Nanobody design against a Rhizobium PTS EIIA domain

The site posed a mixed chemical problem. Its helices and loops set oily side chains among charged ones, so a binder had to cover nonpolar surface without stranding polar groups away from water. The target was a PTS EIIA type-2 domain-containing protein from an unclassified Rhizobium, possibly one domain of it, and the binder was a nanobody. All structures and effects of sequence changes described here were inferred by computation, and none was measured.

Target sequence: MLLSDCLPLENVVVNLSASSKRELIGKLTDVAARKTGADAAAILKAITTREELGSTGVGNGVAMPHAAVAGLDASFCMFVRLPKPVEFEAVDDVPVDLVVLVLTPAISQGQNLNVLSCAARRLRDCNVLSAVRTARSAEEVFLVLTNEQVS

Starting nanobody: DVQLVESGGGLVQAGGSLRLSCAASGFTIDDYDMYWGRQAPGKGREWVSGINVLFDTAAYASSVKGRFTISRDNAKNTLYLQMNNLKPEDTALYYCVKAEEIIFFARNLDNAFPYWGQGTQVTVSS

Predicted complex (target, then binder):
């Protein structure tokens, strides 16, 4: 599975800002609800409940919040670059400026592994992180993320 | 079946080194966050070190930082703990832990249930 299989250009967001983890999760929820048509309260509860088990701030300024959501019809993947990093209780204590949100239908619980692993393989490349952080538009971010070479 | 088998423990003098291994089966270790914990005689379980699956980001308890190094070999499906400059207070049963979810890095082992090994004894003499 390539990241281009699950991340469309319209789900790359570069104009979202937040001053706290709570505000960030709220804004991610609102954007996801608008893009999926799913209930915002259900999305918020699912993300918050998952995050309470342990932070999805995986290091190097990256967070990968994910949850199964009741009422969601199809898997949803969204990439967000924040103009200012947000404290996220990440494993390495580095504030987060890059977010991959993955929502899956409740009946497909466990299907988010492929999407998360795909995004992680892309985002552990320091050249990709640098290019994403210096990109000037959502289109440039999308092209960097989806310019994958199959080896 | 998830199985975790620790080895490499033993008796060592203070200042010495040991390398612990945790052979995993029933899952692929590069799909999950992995931890080392320990339990000294008469004490509760203590988080020692963890490694994040997605970025290989390592974290350590303050009592071992700078002396211990967590690593893994994905080809052998094995987690390691290199322990240097060992002290008598490092004497414990050491065990590896598999997280419940693929991204579940928490510094409290109570959230890492239910997959952990039987452990390997490390004894550091003064």
């Amino acid at each position: 599975m390539l990241l281009s299989d699950c991340l469309p250009l319209e789900n790359v967001v570069v104009n979202l800002s937040a001053s706290s983890k709570r505000e960030l999760i709220g804004k991610l929820t609102d954007v996801a609800a608008r893009k999926t048509g799913a209930d915002a309260a259900a999305i918020l509860k699912a993300i918050t409940t998952r995050e309470e088990l342990g932070s999805t701030g995986v290091g190097n300024g990256v967070a990968m919040p994910h949850a199964a959501v009741a009422g969601l019809d199809a898997s949803f993947c969204m990439f967000v670059r924040l103009p200012k990093p947000v404290e996220f209780e990440a494993v390495d204590d580095v504030p987060v400026d890059l977010v991959v949100l993955v929502l899956t239908p409740a009946i497909s619980q466990g299907q988010n592994l492929n999407v998360l692993s795909c995004a992680a393989r892309r985002l552990r490349d320091c050249n990709v992180l640098s290019a994403v952080r210096t990109a000037r538009s959502a289109e440039e971010v999308f092209l960097v993320l989806t310019n994958e070479q199959v080896s | 079946d998830v199985q975790l088998v620790e080895s490499g423990g033993g008796l060592v003098q203070a200042g010495g080194s040991l390398r612990l291994s945790c052979a995993a089966s029933g899952f692929t270790i590069d799909d999950y966050d992995m931890y080392w914990g320990r339990q000294a005689p008469g004490k509760g379980r203590e988080w020692v070190s963890g490694i994040n699956v997605l970025f290989d980001t390592a974290a350590y308890a303050s009592s071992v930082k700078g002396r211990f190094t967590i690593s893994r070999d994905n080809a052998k499906n094995t987690l390691y703990l290199q322990m240097n400059n060992l002290k008598p207070e490092d004497t414990a049963l050491y065990y590896c832990v598999k997280a419940e979810e693929i991204i579940f890095f928490a510094r409290n082992l109570d959230n890492a249930f239910p997959y952990w090994g039987q452990g390997t004894q490390v004894t550091v003499s003064s």

Residues are numbered sequentially along each chain, with no antibody numbering scheme. Every swap was in the binder, and each variant was built on, and compared with, the best design so far. The starting nanobody could not be placed on the target with confidence.

When the binder carried N111R in CDR3, its predicted affinity held about steady. Neither version had a reliable pose, so the added length and positive charge could not be tied to any contact. The starting design stayed in place.

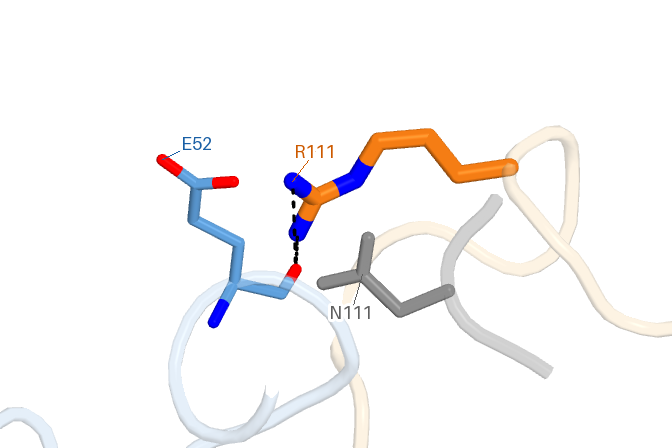
N111R is shown near target E52, with the old side chain gray, the new one orange and target residues blue. Each close-up shows one of several predicted models, with close polar atoms joined by dashes; some don't hold up in repeat predictions, and the text doesn't count them.

The outcome of T57D, in CDR2, was a loss in predicted engagement of the target. The swap put a negative charge where a small hydroxyl-bearing side chain had been, but with the pose still uncertain, contacts offered no explanation. It was dropped.

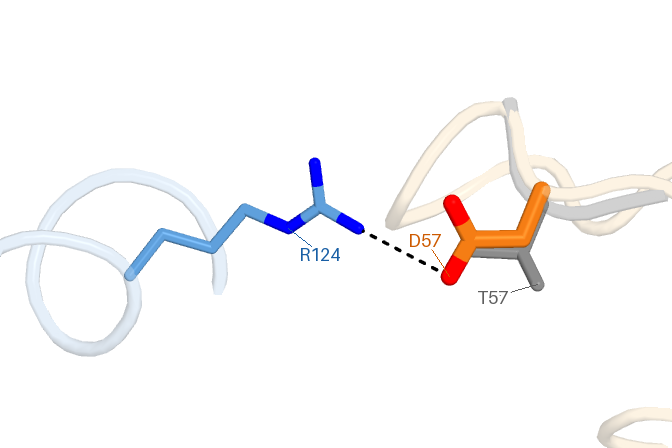
T57D is shown with target R124.

Next, D56R/I103L/F104L/N111R raised predicted binding and became the best design so far. A credible pose emerged, in which binder L103 lay against target M64, H66 and L116 and hydrogen-bonded through its backbone to target R50. Binder L104 rested on target L53 and G54. Of the new arginines, R56 found no stable partner and R111 only grazed target E52 and L53. The leucines plausibly suited this largely nonpolar surface, but no single swap could take the credit.

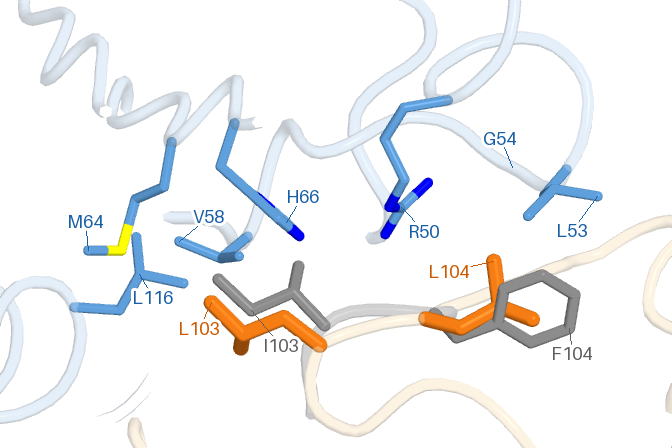
I103L/F104L is shown with target R50, L53, G54, M64, H66 and L116.

With P114V in CDR3, the binder's expected affinity rose, and the swap was kept. Neither proline nor valine made a lasting target contact, but the loop rearranged. Binder R107 and N108 gained backbone-to-backbone hydrogen bonds with target L53. Binder L104 moved from target L53 to H66, while binder L103 gave up its packing on target H66 and L116. Removing the proline ring may have freed the loop to meet the target's backbone.

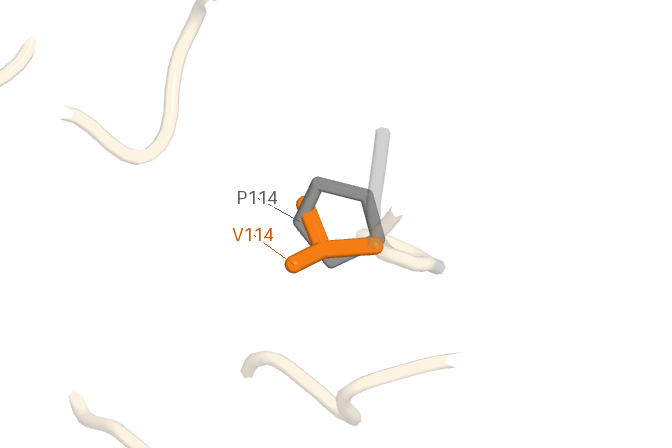
P114V is shown, with no target residue close enough to draw.

The result of F105V was a decline in modelled engagement, and phenylalanine stayed. Valine still touched target V91, as the ring had, but binder A112 lost its contact with target L53. The smaller side chain may have filled the space less well and let the loop shift.

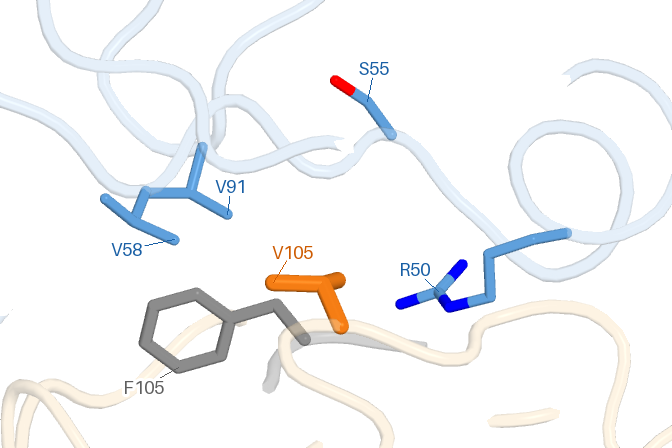
F105V is shown with target R50, S55, V58 and V91.

Here F55M/I102L/F105S/R111S lowered predicted binding and was set aside. The pose moved. Binder M55 kept most of the phenylalanine's partners, trading target M64 for V62. Binder L102 exchanged light contact with target H66 and L116 for packing on L113 and a backbone bond to R50. Binder S105 left target V91 to bond with the backbone of L53, S111 had no steady partner, and binder T57 reached the backbone of target V58. However, the backbone bonds from binder L103 to target R50, and from binder R107 and N108 to target L53, all disappeared. The new polar contacts apparently did not repay these losses.

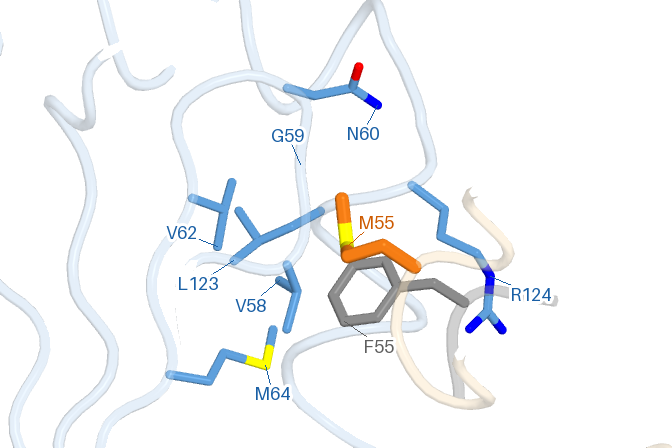
F55M is shown with target V58, V62, M64, L123 and R124.

Once the binder carried A112P, its computed affinity fell, so alanine was retained. The alanine had rested against target L53, whereas proline made no consistent contact, and binder N108 lost its backbone bond to that same leucine. Binder T57 again bonded to the backbone of target V58. A rigid ring probably disturbed the way CDR3 lay along the target.

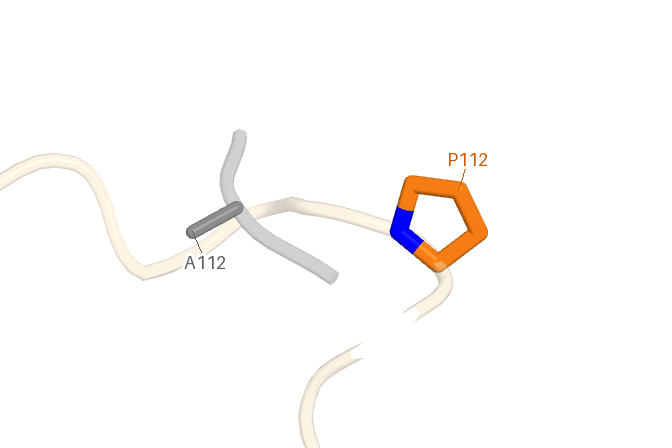
A112P is shown, with no target residue near enough to appear.

The outcome of T57N was an improvement in predicted engagement, and it was carried forward. Threonine had made no steady contact in the best design so far, while asparagine hydrogen-bonded to the backbone of target V58. Since threonine had managed such a bond in two weaker variants, the amide's likely advantage was reaching it without a cost elsewhere. Aspartate, similar in shape, lacks that donor group, though it had been tried only before there was a reliable pose.

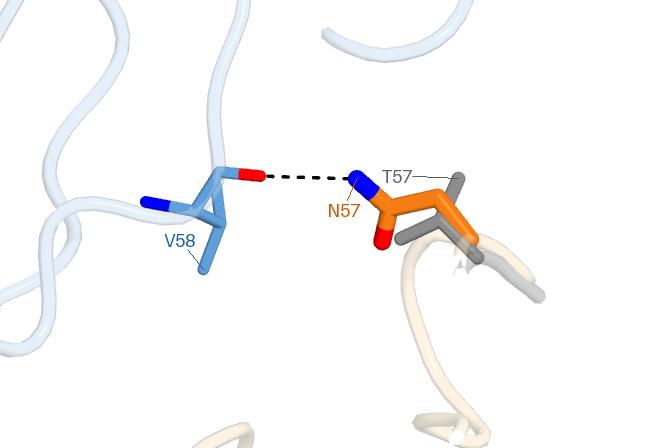
T57N is shown with target V58.

The pair E100Q/F113R increased modelled binding and gave a new best design so far. Neither binder position held a target contact before or after, but binder R111 now formed a salt bridge with target E52. Both swaps made CDR3 more positive, which may have altered the loop's shape or freed R111 to reach the glutamate. Their separate effects were not tested.

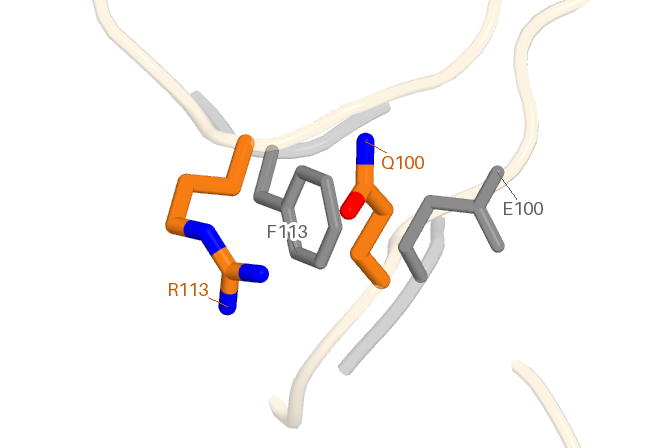
E100Q/F113R is shown, with no target residue within drawing range.

With L103P/R107E, the binder's predicted affinity dropped sharply, and the variant was discarded. Binder P103 lost the backbone bond to target R50 and only brushed H66. Binder I102 lost its backbone bond to target H66 and its packing on L116, and binder F105 came off target V58. Binder E107 kept the backbone bond to target L53, which needs no particular side chain. The pattern suggested that proline distorted the loop, although the charge reversal may also have hurt.

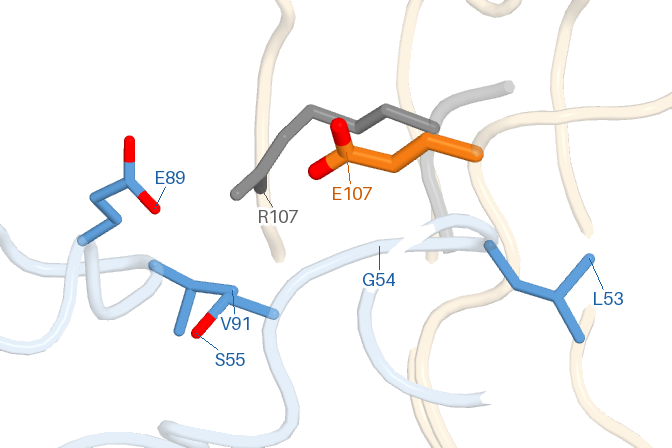
R107E is shown with target L53, G54, S55, E89 and V91.

The effect of A106T on computed engagement was a large loss, and it was not kept. Threonine preserved the alanine's packing on target L53 and even added a hydrogen bond to its backbone. Yet binder F105 lost target V58, and the salt bridge between binder R111 and target E52 broke. The branched side chain was probably too bulky here, gaining one bond while displacing the surrounding loop.

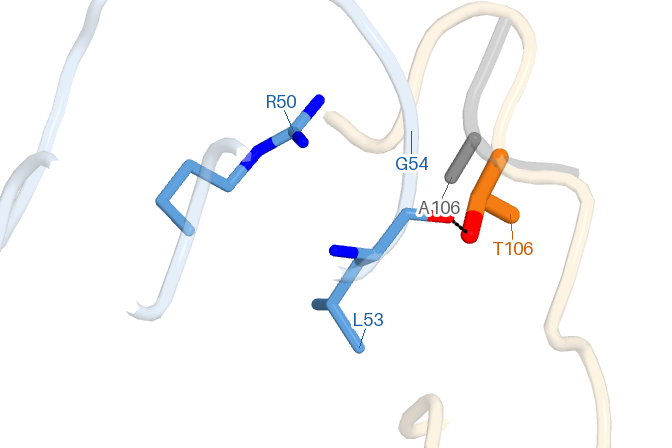
A106T is shown with target R50, L53 and G54.

In turn, L54F/L104E/R107G/N108P greatly lowered predicted binding and was rejected. No dependable pose remained. Binder L54 had lain against target L116 and S117, with a backbone bond to R124, and binder L104 had covered target T56, V58 and H66. Binder R107 and N108 had both bonded to the backbone of target L53. Burying a carboxylate at 104, or losing the backbone NH at 108 to proline, could each have been costly, but the four swaps could not be separated.

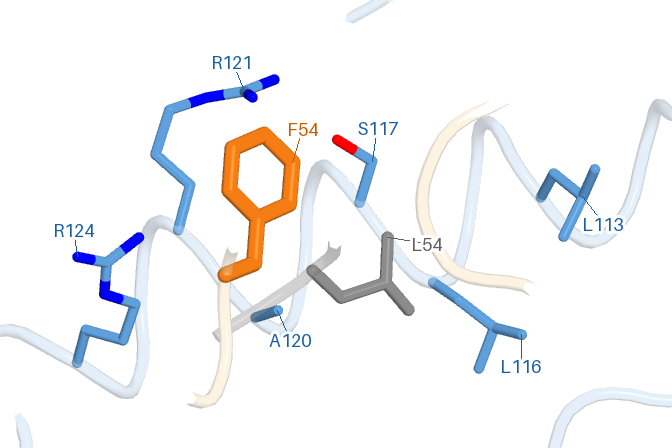
L54F is shown with target L113, L116, S117, A120, R121 and R124.

When the binder took F55Y/R56G, its expected affinity fell steeply, and both swaps were dropped. Binder F55 had sat among target V58, V62, M64, A120, L123 and R124. Tyrosine kept V58 and R124 but shifted toward target G59 and N60, hydrogen-bonding to the backbone of L123. Glycine removed the like-charge approach of binder R56 to target R124 and made no steady contact itself. Binder F105 also lost target V58, and the R111 salt bridge went. The hydroxyl may have drawn the ring out of its nonpolar pocket, or glycine may have loosened CDR2.

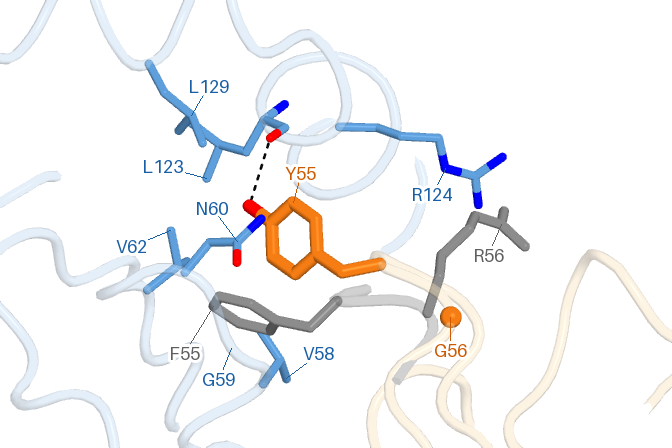
F55Y/R56G is shown with target V58, G59, N60, V62, L123 and R124.

The outcome of the reversal N57T was a loss in predicted engagement, so asparagine remained. The hydrogen bond to the backbone of target V58 vanished, as did the packing of binder F55 on target V62 and of binder F105 on target V58. This agreed with the earlier gain and suggested that the amide helped seat both rings.

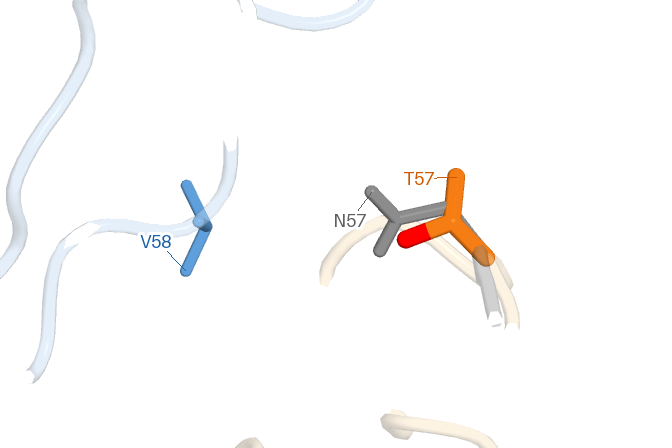
N57T is shown with target V58.

Here L103V/F105V/R107Y/R111M cut modelled binding severely and was not adopted. The binder could no longer be placed reliably. The replaced residues had supplied backbone bonds to target R50 and L53, packing on V58 and V91, and the salt bridge to E52. F105V had already been unfavorable alone, and methionine cannot form an ion pair, but each swap's share was unknown.

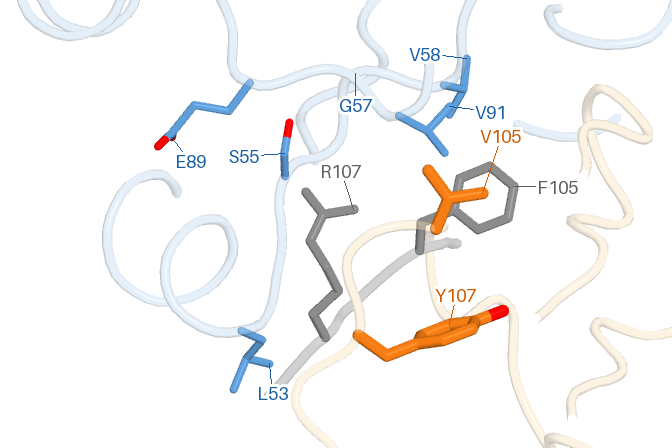
F105V/R107Y is shown with target L53, S55, G57, V58, E89 and V91.

With F55W/I102L in the binder, computed affinity fell a long way, and the pair was discarded. Tryptophan touched the same target residues as phenylalanine. Leucine kept target L113 and L116 but lost both the packing and the backbone bond that isoleucine had made with H66, and binder F105 slipped off target V58. Either the larger ring or the altered branching could have pushed the loops out of position.

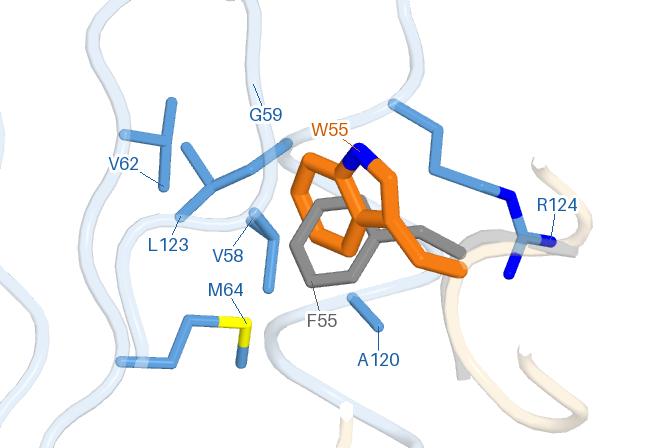
F55W is shown with target V58, V62, M64, A120, L123 and R124.

The result of L103S/F105L was a large loss in predicted engagement, and neither was kept. Binder S103 retained the backbone bond to target R50 and added a side-chain bond to it, but binder L105 left target V58 and V91 and merely skimmed R50. Binder I102 lost its bond to target H66 and its packing on L116, while binder L104 traded target T56 for M64. Extra hydrogen bonding again seemed a poor substitute for nonpolar fit.

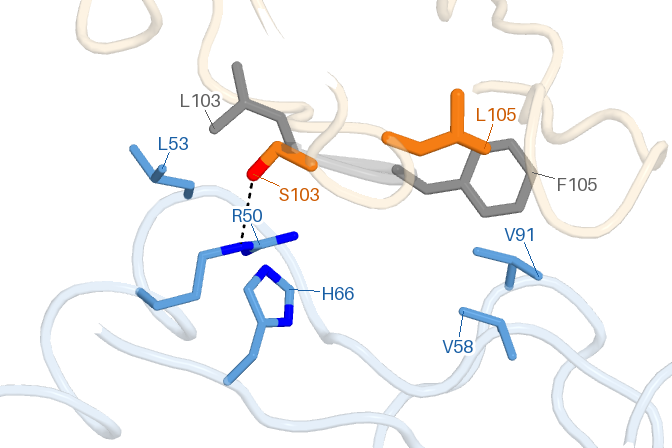
L103S/F105L is shown with target R50, L53, V58, H66 and V91.

The combination L54R/F55L/L104R/R111Y strongly lowered expected binding and was rejected. It left no trustworthy pose. Arginines replaced the binder leucines that had packed on target L116 and S117 and on T56, V58 and H66. The ring beside target M64 was gone, as was the partner for target E52. Charge at nonpolar contacts was a plausible cause, though not an isolated one.

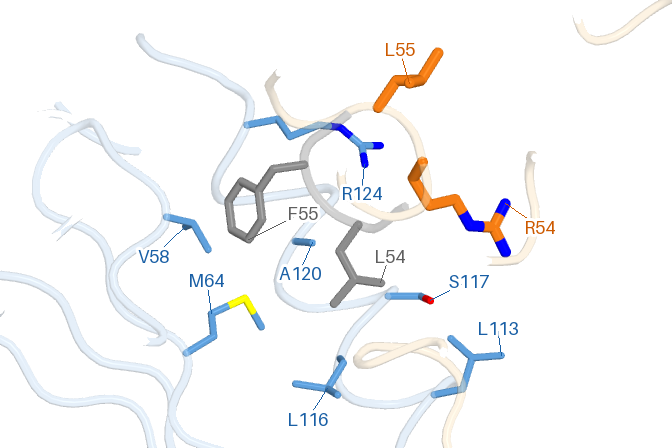
L54R/F55L is shown with target V58, M64, L113, L116, S117, A120 and R124.

The best design overall was the one completed by E100Q/F113R, carrying D56R/T57N/E100Q/I103L/F104L/N111R/F113R/P114V relative to the start. It had a confidently modelled interface and was predicted to bind far better than the starting nanobody.

Final nanobody: DVQLVESGGGLVQAGGSLRLSCAASGFTIDDYDMYWGRQAPGKGREWVSGINVLFRNAAYASSVKGRFTISRDNAKNTLYLQMNNLKPEDTALYYCVKAQEILLFARNLDRARVYWGQGTQVTVSS

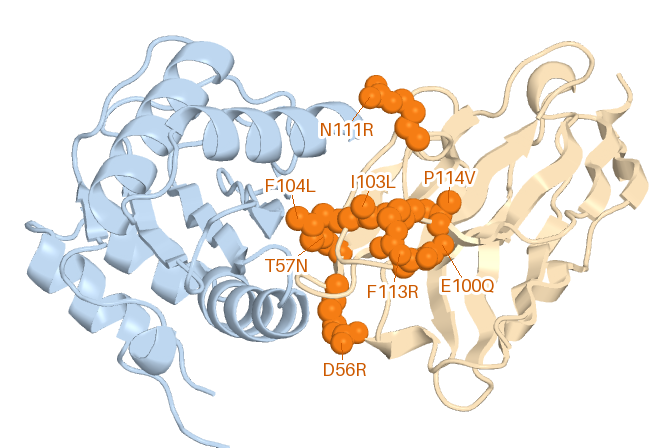
The whole final complex is shown with the target pale blue, the binder pale orange and side chains that differ from the start as orange spheres.

For this target, the predictions favored closely fitted nonpolar side chains braced by backbone hydrogen bonds. In CDR2, that meant leucine at 54 against target L116 and S117, phenylalanine at 55 in the pocket around target V58, V62, M64, A120 and L123, and a neutral amide at 57 for the backbone of target V58. In CDR3, it meant isoleucine at 102 and leucine at 104 around target H66, phenylalanine at 105 across target V58 and V91, and a small alanine at 106 against target L53. The loop also needed a shape that let binder 103 bond to target R50, and binder 107 and 108 to target L53, through their backbones. Arginine at 111 paired with target E52, though it had made no clear difference alone at the start. Binder R56 lay near the like charge of target R124, and its own value remained unsettled.

The predictions disfavored proline in CDR3 at 112 and 114, a smaller residue at 105, and added bulk at 106. With less certainty, because the swaps came in groups, they also argued against proline at 103 or 108, charge at 54 or 104, and replacing F55 or I102 even with close relatives. A new hydrogen bond was favored only when the surrounding packing survived.